Tuning an antibody interface against sporulation protein YabP

This site on YabP, a sporulation protein from Bacillota, poses a mixed chemical problem. Its strands and loops set hydrophobic side chains beside acidic ones and exposed backbone groups, so a binder must bury nonpolar surface without stranding polar atoms. All structures and effects described here came from a structural model and are plausible predictions, untested by experiment.

Target sequence: MVEQGKGKRQELHLFQRKLLEISGVQNVESFDSEEFLLQTELGHLTIRGQNLHIKNLNLEQGLVSIEGLVNSLSYLEPGSHSSNKGFLGKLFR

Starting antibody Fv: VH: EVQLVQSGAEVKKPGSSVKVSCKASGGSFSDAIISWVRQAPGQGLEWMGGIIPTFGEKNYAQKFQGRVTITADESTSTAYMELSSLRSEDTAVYYCARWSYKGISVIIWGQGTLVTVSS VL: NFMLTQPHSVSESPGKTVTISCTRSSGSIGSRRVYWYQQRPGSAPTTVIYRDTERPSGVPDRFSGSIDSSSNSASLTISGLKTEDEADYYCQSNGRNMFHQVFGGGTKLTVL

Here is the predicted structure of the unmutated complex.
Amino acid sequence: MVEQGKGKRQELHLFQRKLLEISGVQNVESFDSEEFLLQTELGHLTIRGQNLHIKNLNLEQGLVSIEGLVNSLSYLEPGSHSSNKGFLGKLFR
Amino acid sequence: EVQLVQSGAEVKKPGSSVKVSCKASGGSFSDAIISWVRQAPGQGLEWMGGIIPTFGEKNYAQKFQGRVTITADESTSTAYMELSSLRSEDTAVYYCARWSYKGISVIIWGQGTLVTVSS
Amino acid sequence: NFMLTQPHSVSESPGKTVTISCTRSSGSIGSRRVYWYQQRPGSAPTTVIYRDTERPSGVPDRFSGSIDSSSNSASLTISGLKTEDEADYYCQSNGRNMFHQVFGGGTKLTVL
Repeated sequence: MVEQGKGKRQELHLFQRKLLEISGVQNVESFDSEEFLLQTELGHLTIRGQNLHIKNLNLEQGLVSIEGLVNSLSYLEPGSHSSNKGFLGKLFR
Repeated sequence: EVQLVQSGAEVKKPGSSVKVSCKASGGSFSDAIISWVRQAPGQGLEWMGGIIPTFGEKNYAQKFQGRVTITADESTSTAYMELSSLRSEDTAVYYCARWSYKGISVIIWGQGTLVTVSS
Repeated sequence: NFMLTQPHSVSESPGKTVTISCTRSSGSIGSRRVYWYQQRPGSAPTTVIYRDTERPSGVPDRFSGSIDSSSNSASLTISGLKTEDEADYYCQSNGRNMFHQVFGGGTKLTVL
């Protein structure tokens, strides 16, 4: 079943809050050490944490691995949160 | 500390191709995101595309889709940008720029490569 | 996507302060990090501000960056102007993905 390993199906696997493996990712819209914003078929996904960085990336297969201390994962409702969830807004709220 | 050194200026005829190199020295290439940005005479900066050499992930500006090819060789810490079907409008200085996908990074720019397209 | 609009030119006397604006046309300025580049004539750009407000090592503290949500803009402020600051200045944010750079049109700073 090679097709299932190439993943438009979305799964999130978080190991010890330090390694996050995500399938079904269409796009990495933005990232830095404190926040990732991912576009997925199931909505935009915000990942917040400390010392975050890309460990592995294969967007053809929809795969992203993020290393660092993960604090939260949130799906964004369409349109209502994107402008208020920018890097600066999130750091001081 | 990290420096990007680009290949020398080139004069090309319309319809030909050019391949510009961008070599990193004095630092790690293994965490790099390489961007290619051009600047026509008297104009601003225009993004062409980028690559993450370690993962081979790349993306192109729609304007250049089909004419630009961006590649990299991690073992030599060198990125390449090839632009085909050259026109006079492609006369510009071509820059590579480096980010890091590990942590916070300052963007470092290469010295630029002048490509002149003329008959 | 969006555009970043800068004034075409600004000028000010040595020792004074200048502010260069960078206004985002759609979406929040705070949704992406803002970078500022200095480009002297005949030279490559160099980074003077990254991640909205951070200065690279070697950039004087008279260079500062800020974000203003109410005007949907970023600003580069240069105090204690020196003649060596005469250059073109560009703001930049990422656009539709982590690779896509959107540049402002550039601002020519003249130090009189």

Numbering is sequential along each chain. At the start, VH F55 and E57 lay along target residues I54 to L59, while VH I33, VH Y101 and VL M98 gathered around target F31. VL R32, R33 and R51 formed salt bridges with the target's acidic patch of E29, D32 and E34. Each mutant was made from, and compared with, the best design so far, called the working design.

1. VH E57→D + VH S100→D + VL D52→I greatly reduced predicted binding. VH E57, in CDR-H2, had rested on target L57, N58 and L59 and hydrogen-bonded to the L59 backbone. VH S100 had only grazed target F31, and VL D52 had no lasting contact. The shorter aspartate may have missed the backbone bond, but the mutant could not be placed reliably and no change was isolated.

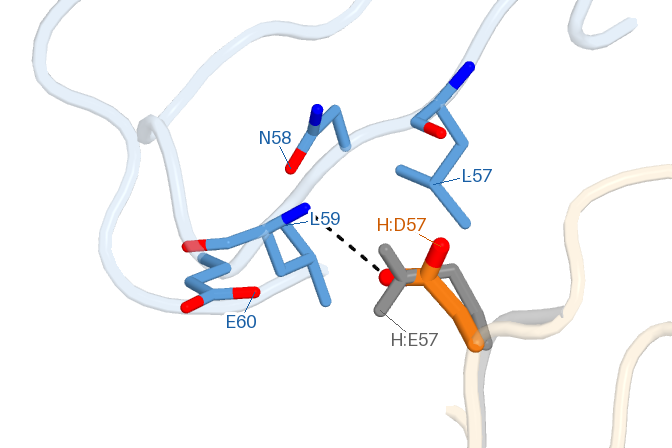
VH E57→D, with the old side chain in gray, the new one in orange and target L57, N58, L59 and E60 in blue. Each close-up shows one of several predicted models, with close polar atoms joined by dashes; the discussion ignores those that don't recur across predictions.

2. With VH F55→Q + VL S28→Y, predicted affinity was lower. The CDR-H2 phenylalanine had covered target I54, K55, N56 and L57, whereas VL S28 had no regular partner. No dependable binding geometry emerged. Loss of the ring's broad nonpolar face is a reasonable guess, though the VL change may have contributed.

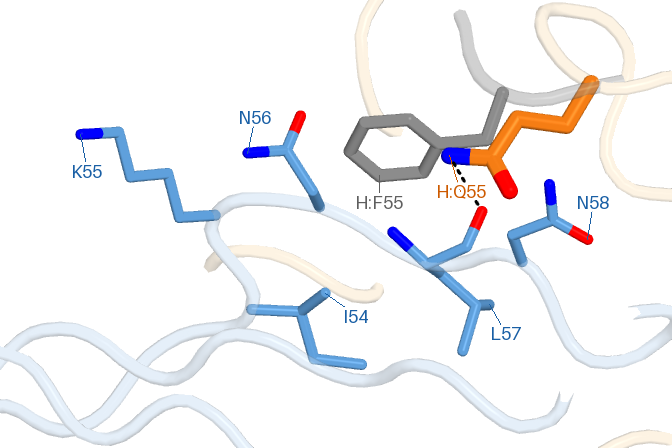
VH F55→Q beside target residues I54 to N58.

3. VH I107→Y improved predicted binding and entered the working design. Neither side chain at this CDR-H3 position contacted the target consistently. Elsewhere, target I54 lost its backbone hydrogen bond with VH Y101 and its packing with VL M98. The contacts did not explain the gain.

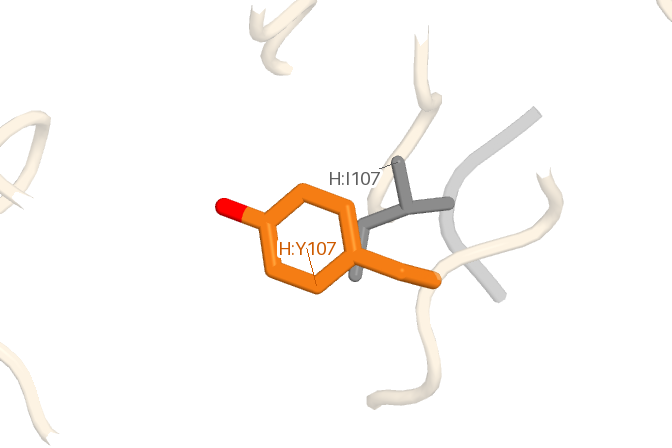
VH I107→Y, with no target residue near enough to draw.

4. VH E57→F + VH K102→I + VL R96→Y gave lower predicted affinity. VH F57 still lay against target L57 and L59, VH I102 still met target H53, and VL Y96 kept the backbone hydrogen bond to target N27. The bond to the target L59 backbone vanished, as phenylalanine cannot supply it. That loss or the removal of charged side chains could have been responsible.

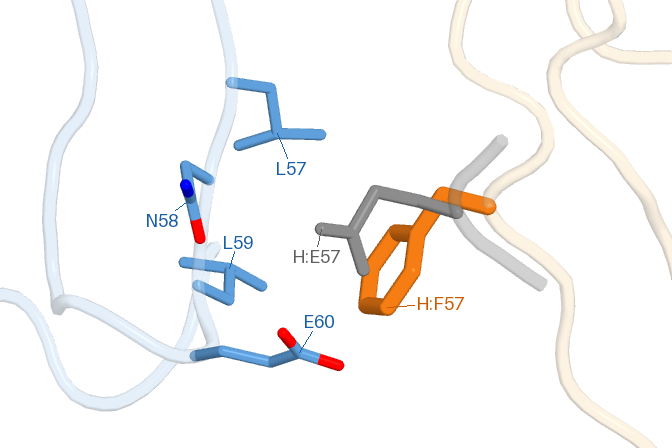
VH E57→F near target L57, N58, L59 and E60.

5. VH F55→Y left predicted binding essentially unchanged. Tyrosine kept a ring against target I54, N56 and L57 and added a hydrogen bond to the target K55 backbone, while VL N94 came against target S30. The shared ring apparently mattered more than the added hydroxyl. Phenylalanine stayed.

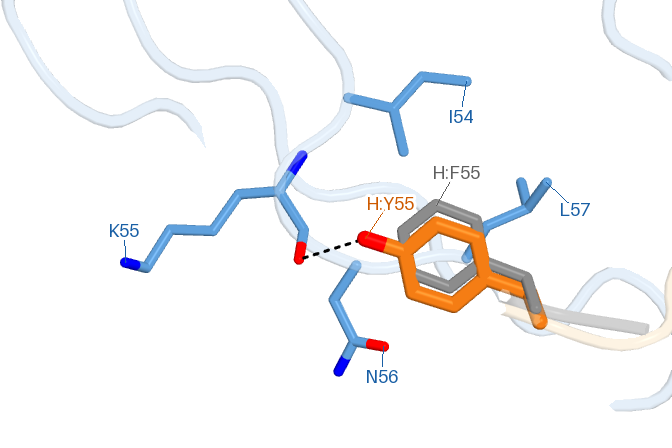
VH F55→Y with target I54, K55, N56 and L57.

6. For VH F55→M + VH K102→Q + VL R51→N, predicted affinity was far lower. The original residues had engaged, respectively, target I54 to L57, target H53, and the target acids D32 and E34. With separate patches altered together and no trustworthy placement of the mutant, the cost could not be apportioned.

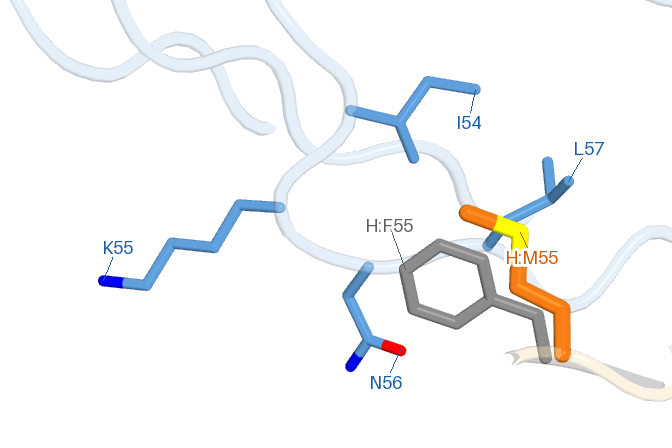
VH F55→M, overlaid on the earlier design's pose, beside target residues I54 to L57.

7. VL R51→H reduced predicted binding. This CDR-L2 arginine had formed salt bridges with target D32 and E34 and had lain against E34. Histidine, shorter and mostly neutral, touched only D32. Either charge or reach could account for this result.

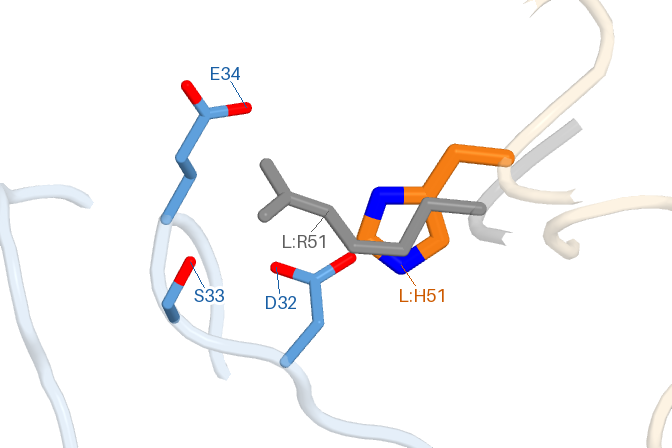
VL R51→H near target D32, S33 and E34.

8. VL R51→N alone made predicted affinity much lower. Where arginine had engaged target D32 and E34, asparagine held no persistent contact, and the antibody shifted on the target. A short, neutral amide seemed unable to span the gap.

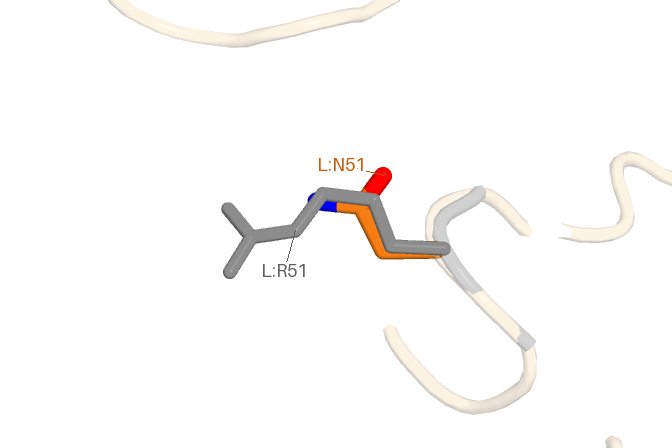
VL R51→N, with the old binder overlaid on the new pose and no target residue near enough to draw.

9. After VL R51→M, predicted binding was about the same. Methionine made no salt bridges, yet packed against target D32 and E34. Read alongside histidine and asparagine, this suggested that a long, flexible side chain mattered more here than positive charge. The working design kept arginine.

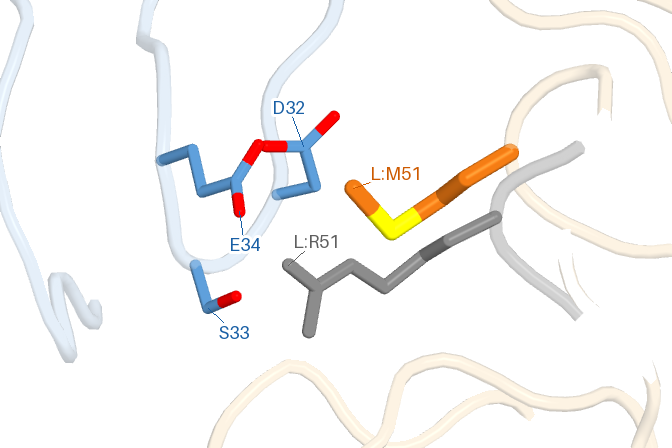
VL R51→M near target D32, S33 and E34.

10. VH F55→D sharply reduced predicted binding. The antibody moved, and aspartate sat against target N58 and E60, hydrogen-bonding to the backbone of target L59 and E60. Other contacts appeared, including a salt bridge from VH E57 to target K6, but VH I33 left target F31, and VH E57 lost its target L57 packing and L59 backbone bond. The new polar contacts apparently could not replace the aromatic fit.

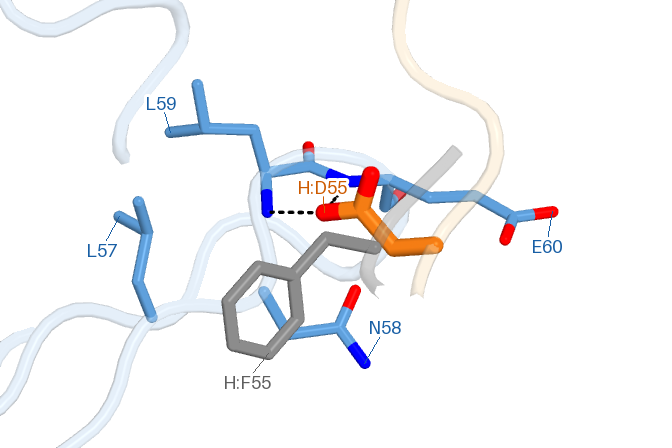
VH F55→D, with the old binder overlaid on the new pose, beside target residues L57 to E60.

11. VH F55→Y + VH E57→W gave far lower predicted affinity. The original pair had covered target I54 to L57 and L59, but the mutant's position was too uncertain to interpret. Since tyrosine alone had been tolerated, suspicion fell on tryptophan in this background, or on crowding between the neighbouring rings.

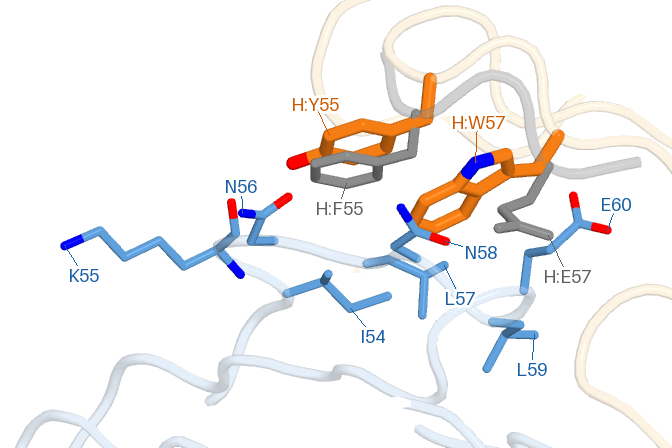
VH F55→Y + VH E57→W, overlaid on the earlier design's pose, beside target residues I54 to E60.

12. With VH Y101→N + VL R96→G, predicted affinity was higher, and both changes were carried forward. In CDR-H3, tyrosine had leaned on target F31 and I54. Asparagine met target F31, D32 and H53 and hydrogen-bonded to the target L52 backbone. VL G96 preserved the backbone bond to target N27. A compact amide may suit this exposed backbone, although the pair shared the credit.

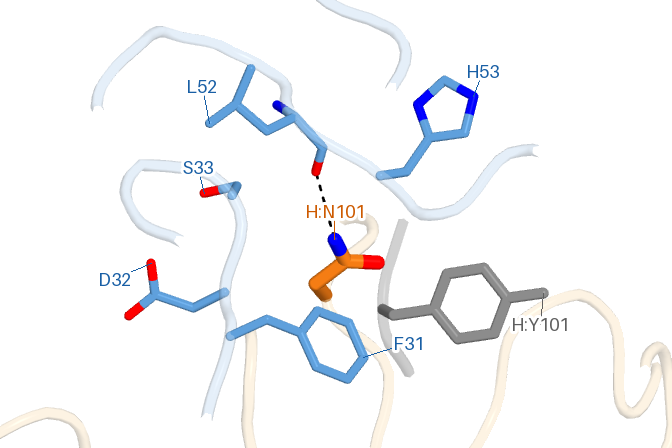
VH Y101→N, with the old binder overlaid on the new pose, among target F31, D32, S33, L52 and H53.

13. VL G96→N made no appreciable difference to predicted binding, and glycine remained. This CDR-L3 position bonded to target N27 through its own backbone, whether it held arginine, tyrosine, glycine or asparagine. That probably explains why adding the side chain mattered little.

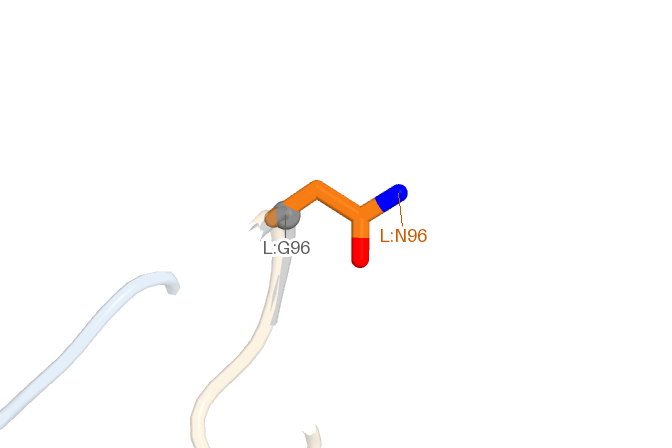
VL G96→N, with no target residue near enough to draw.

14. VH W99→R improved predicted binding and was kept. The CDR-H3 tryptophan had packed against target F31 and D32. Arginine retained the F31 contact and hydrogen-bonded to that residue's backbone. VH N101 traded its target D32 and L52 contacts for packing and a hydrogen bond to the backbone at target I54, which VL M98 also regained. Arginine's nonpolar stem and hydrogen-donating tip plausibly suited this mixed surface.

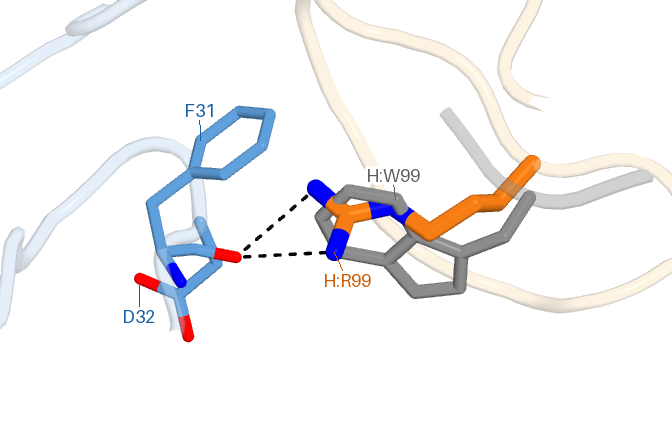
VH W99→R beside target F31 and D32.

15. VH F29→I + VH E57→W + VL Q101→M gave higher predicted affinity, and all three joined the working design. Only VH 57 contacted the target steadily: tryptophan covered target L57 and L59 but gave up the L59 backbone bond. A broad indole may bury leucines well, but aromatics here had also appeared in the poorer mutants 4 and 11. The background or the accompanying changes may therefore have mattered.

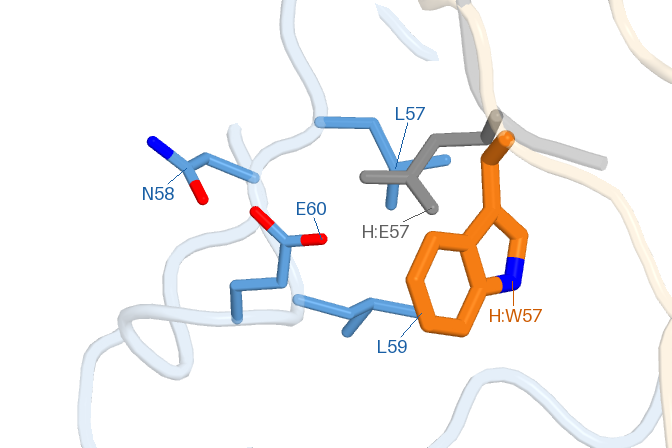
VH E57→W near target L57, N58, L59 and E60.

16. After VH R99→E + VH N101→Y, predicted binding was greatly reduced. The antibody shifted, and glutamate merely brushed target F31, without arginine's bond to its backbone. Tyrosine packed against target F31 and I54 but lacked the bond to the I54 backbone. VH W57 reached target V28, while VL N94 left target S30. Placing another acid near target D32 may have added to the cost.

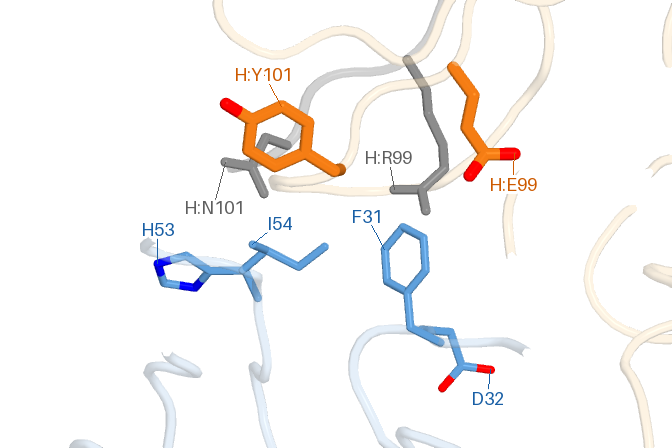
VH R99→E + VH N101→Y with target F31, D32, H53 and I54.

17. VH N101→Y by itself left predicted affinity far lower. Packing against target F31 and I54 persisted, but the hydrogen bond to the I54 backbone disappeared. This isolated the value of asparagine in the working design, probably because its small amide could meet the backbone where a bulky ring could not.

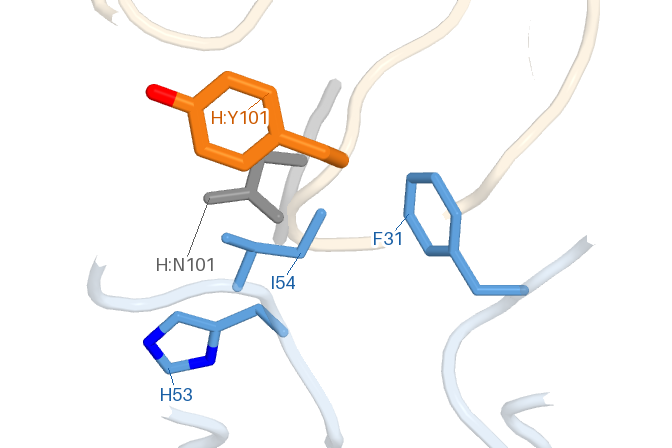
VH N101→Y beside target F31, H53 and I54.

18. With VL R33→K, predicted binding was practically unchanged. The CDR-L1 arginine had packed against target D32 and formed salt bridges with target D32 and E35, which lysine only skimmed. Those bridges seemed to contribute little, perhaps because pairing charges also costs them their hydration. Arginine was retained.

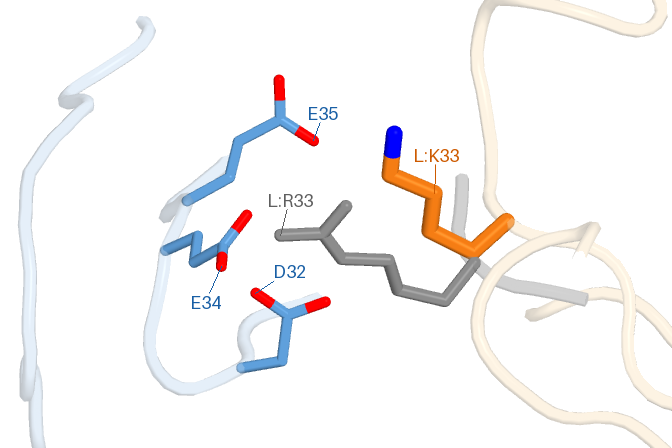
VL R33→K near target D32, E34 and E35.

The best design overall was mutant 15, with predicted affinity far higher than at the start. It carried VH F29→I + E57→W + W99→R + Y101→N + I107→Y and VL R96→G + Q101→M.

Final sequence: VH: EVQLVQSGAEVKKPGSSVKVSCKASGGSISDAIISWVRQAPGQGLEWMGGIIPTFGWKNYAQKFQGRVTITADESTSTAYMELSSLRSEDTAVYYCARRSNKGISVYIWGQGTLVTVSS VL: NFMLTQPHSVSESPGKTVTISCTRSSGSIGSRRVYWYQQRPGSAPTTVIYRDTERPSGVPDRFSGSIDSSSNSASLTISGLKTEDEADYYCQSNGGNMFHMVFGGGTKLTVL

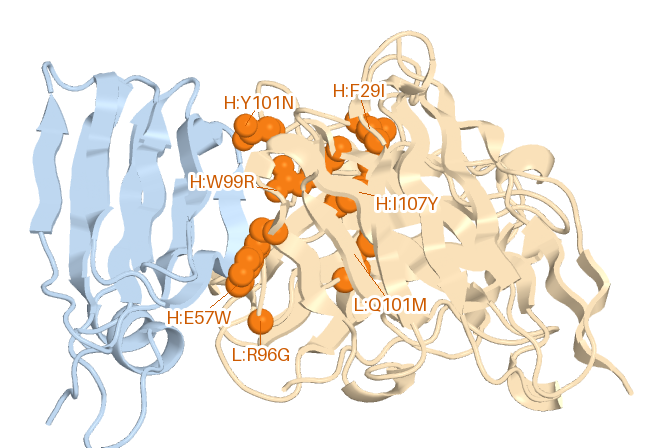
The final complex, with the target in pale blue, the binder in pale orange and side chains that differ from the start as orange spheres.

The predictions favored a binder that covered target F31, I54, L57 and L59 while hydrogen-bonding to nearby backbone. In CDR-H3, that meant arginine at VH 99 and a compact asparagine at VH 101, with VH I33 and VL M98 packing alongside. They favored phenylalanine or tyrosine at VH 55, and a long side chain, arginine or methionine, at VL 51 to reach target D32 and E34. Tryptophan at VH 57 was favored only in combination with other changes, and tyrosine at VH 107 helped for no visible reason. VL 96 needed no side chain, and VL 33 accepted lysine. The predictions argued against aspartate at VH 55, shorter polar residues at VL 51, pairing VH Y55 with W57, and restoring tyrosine at VH 101, with or without an acid at VH 99.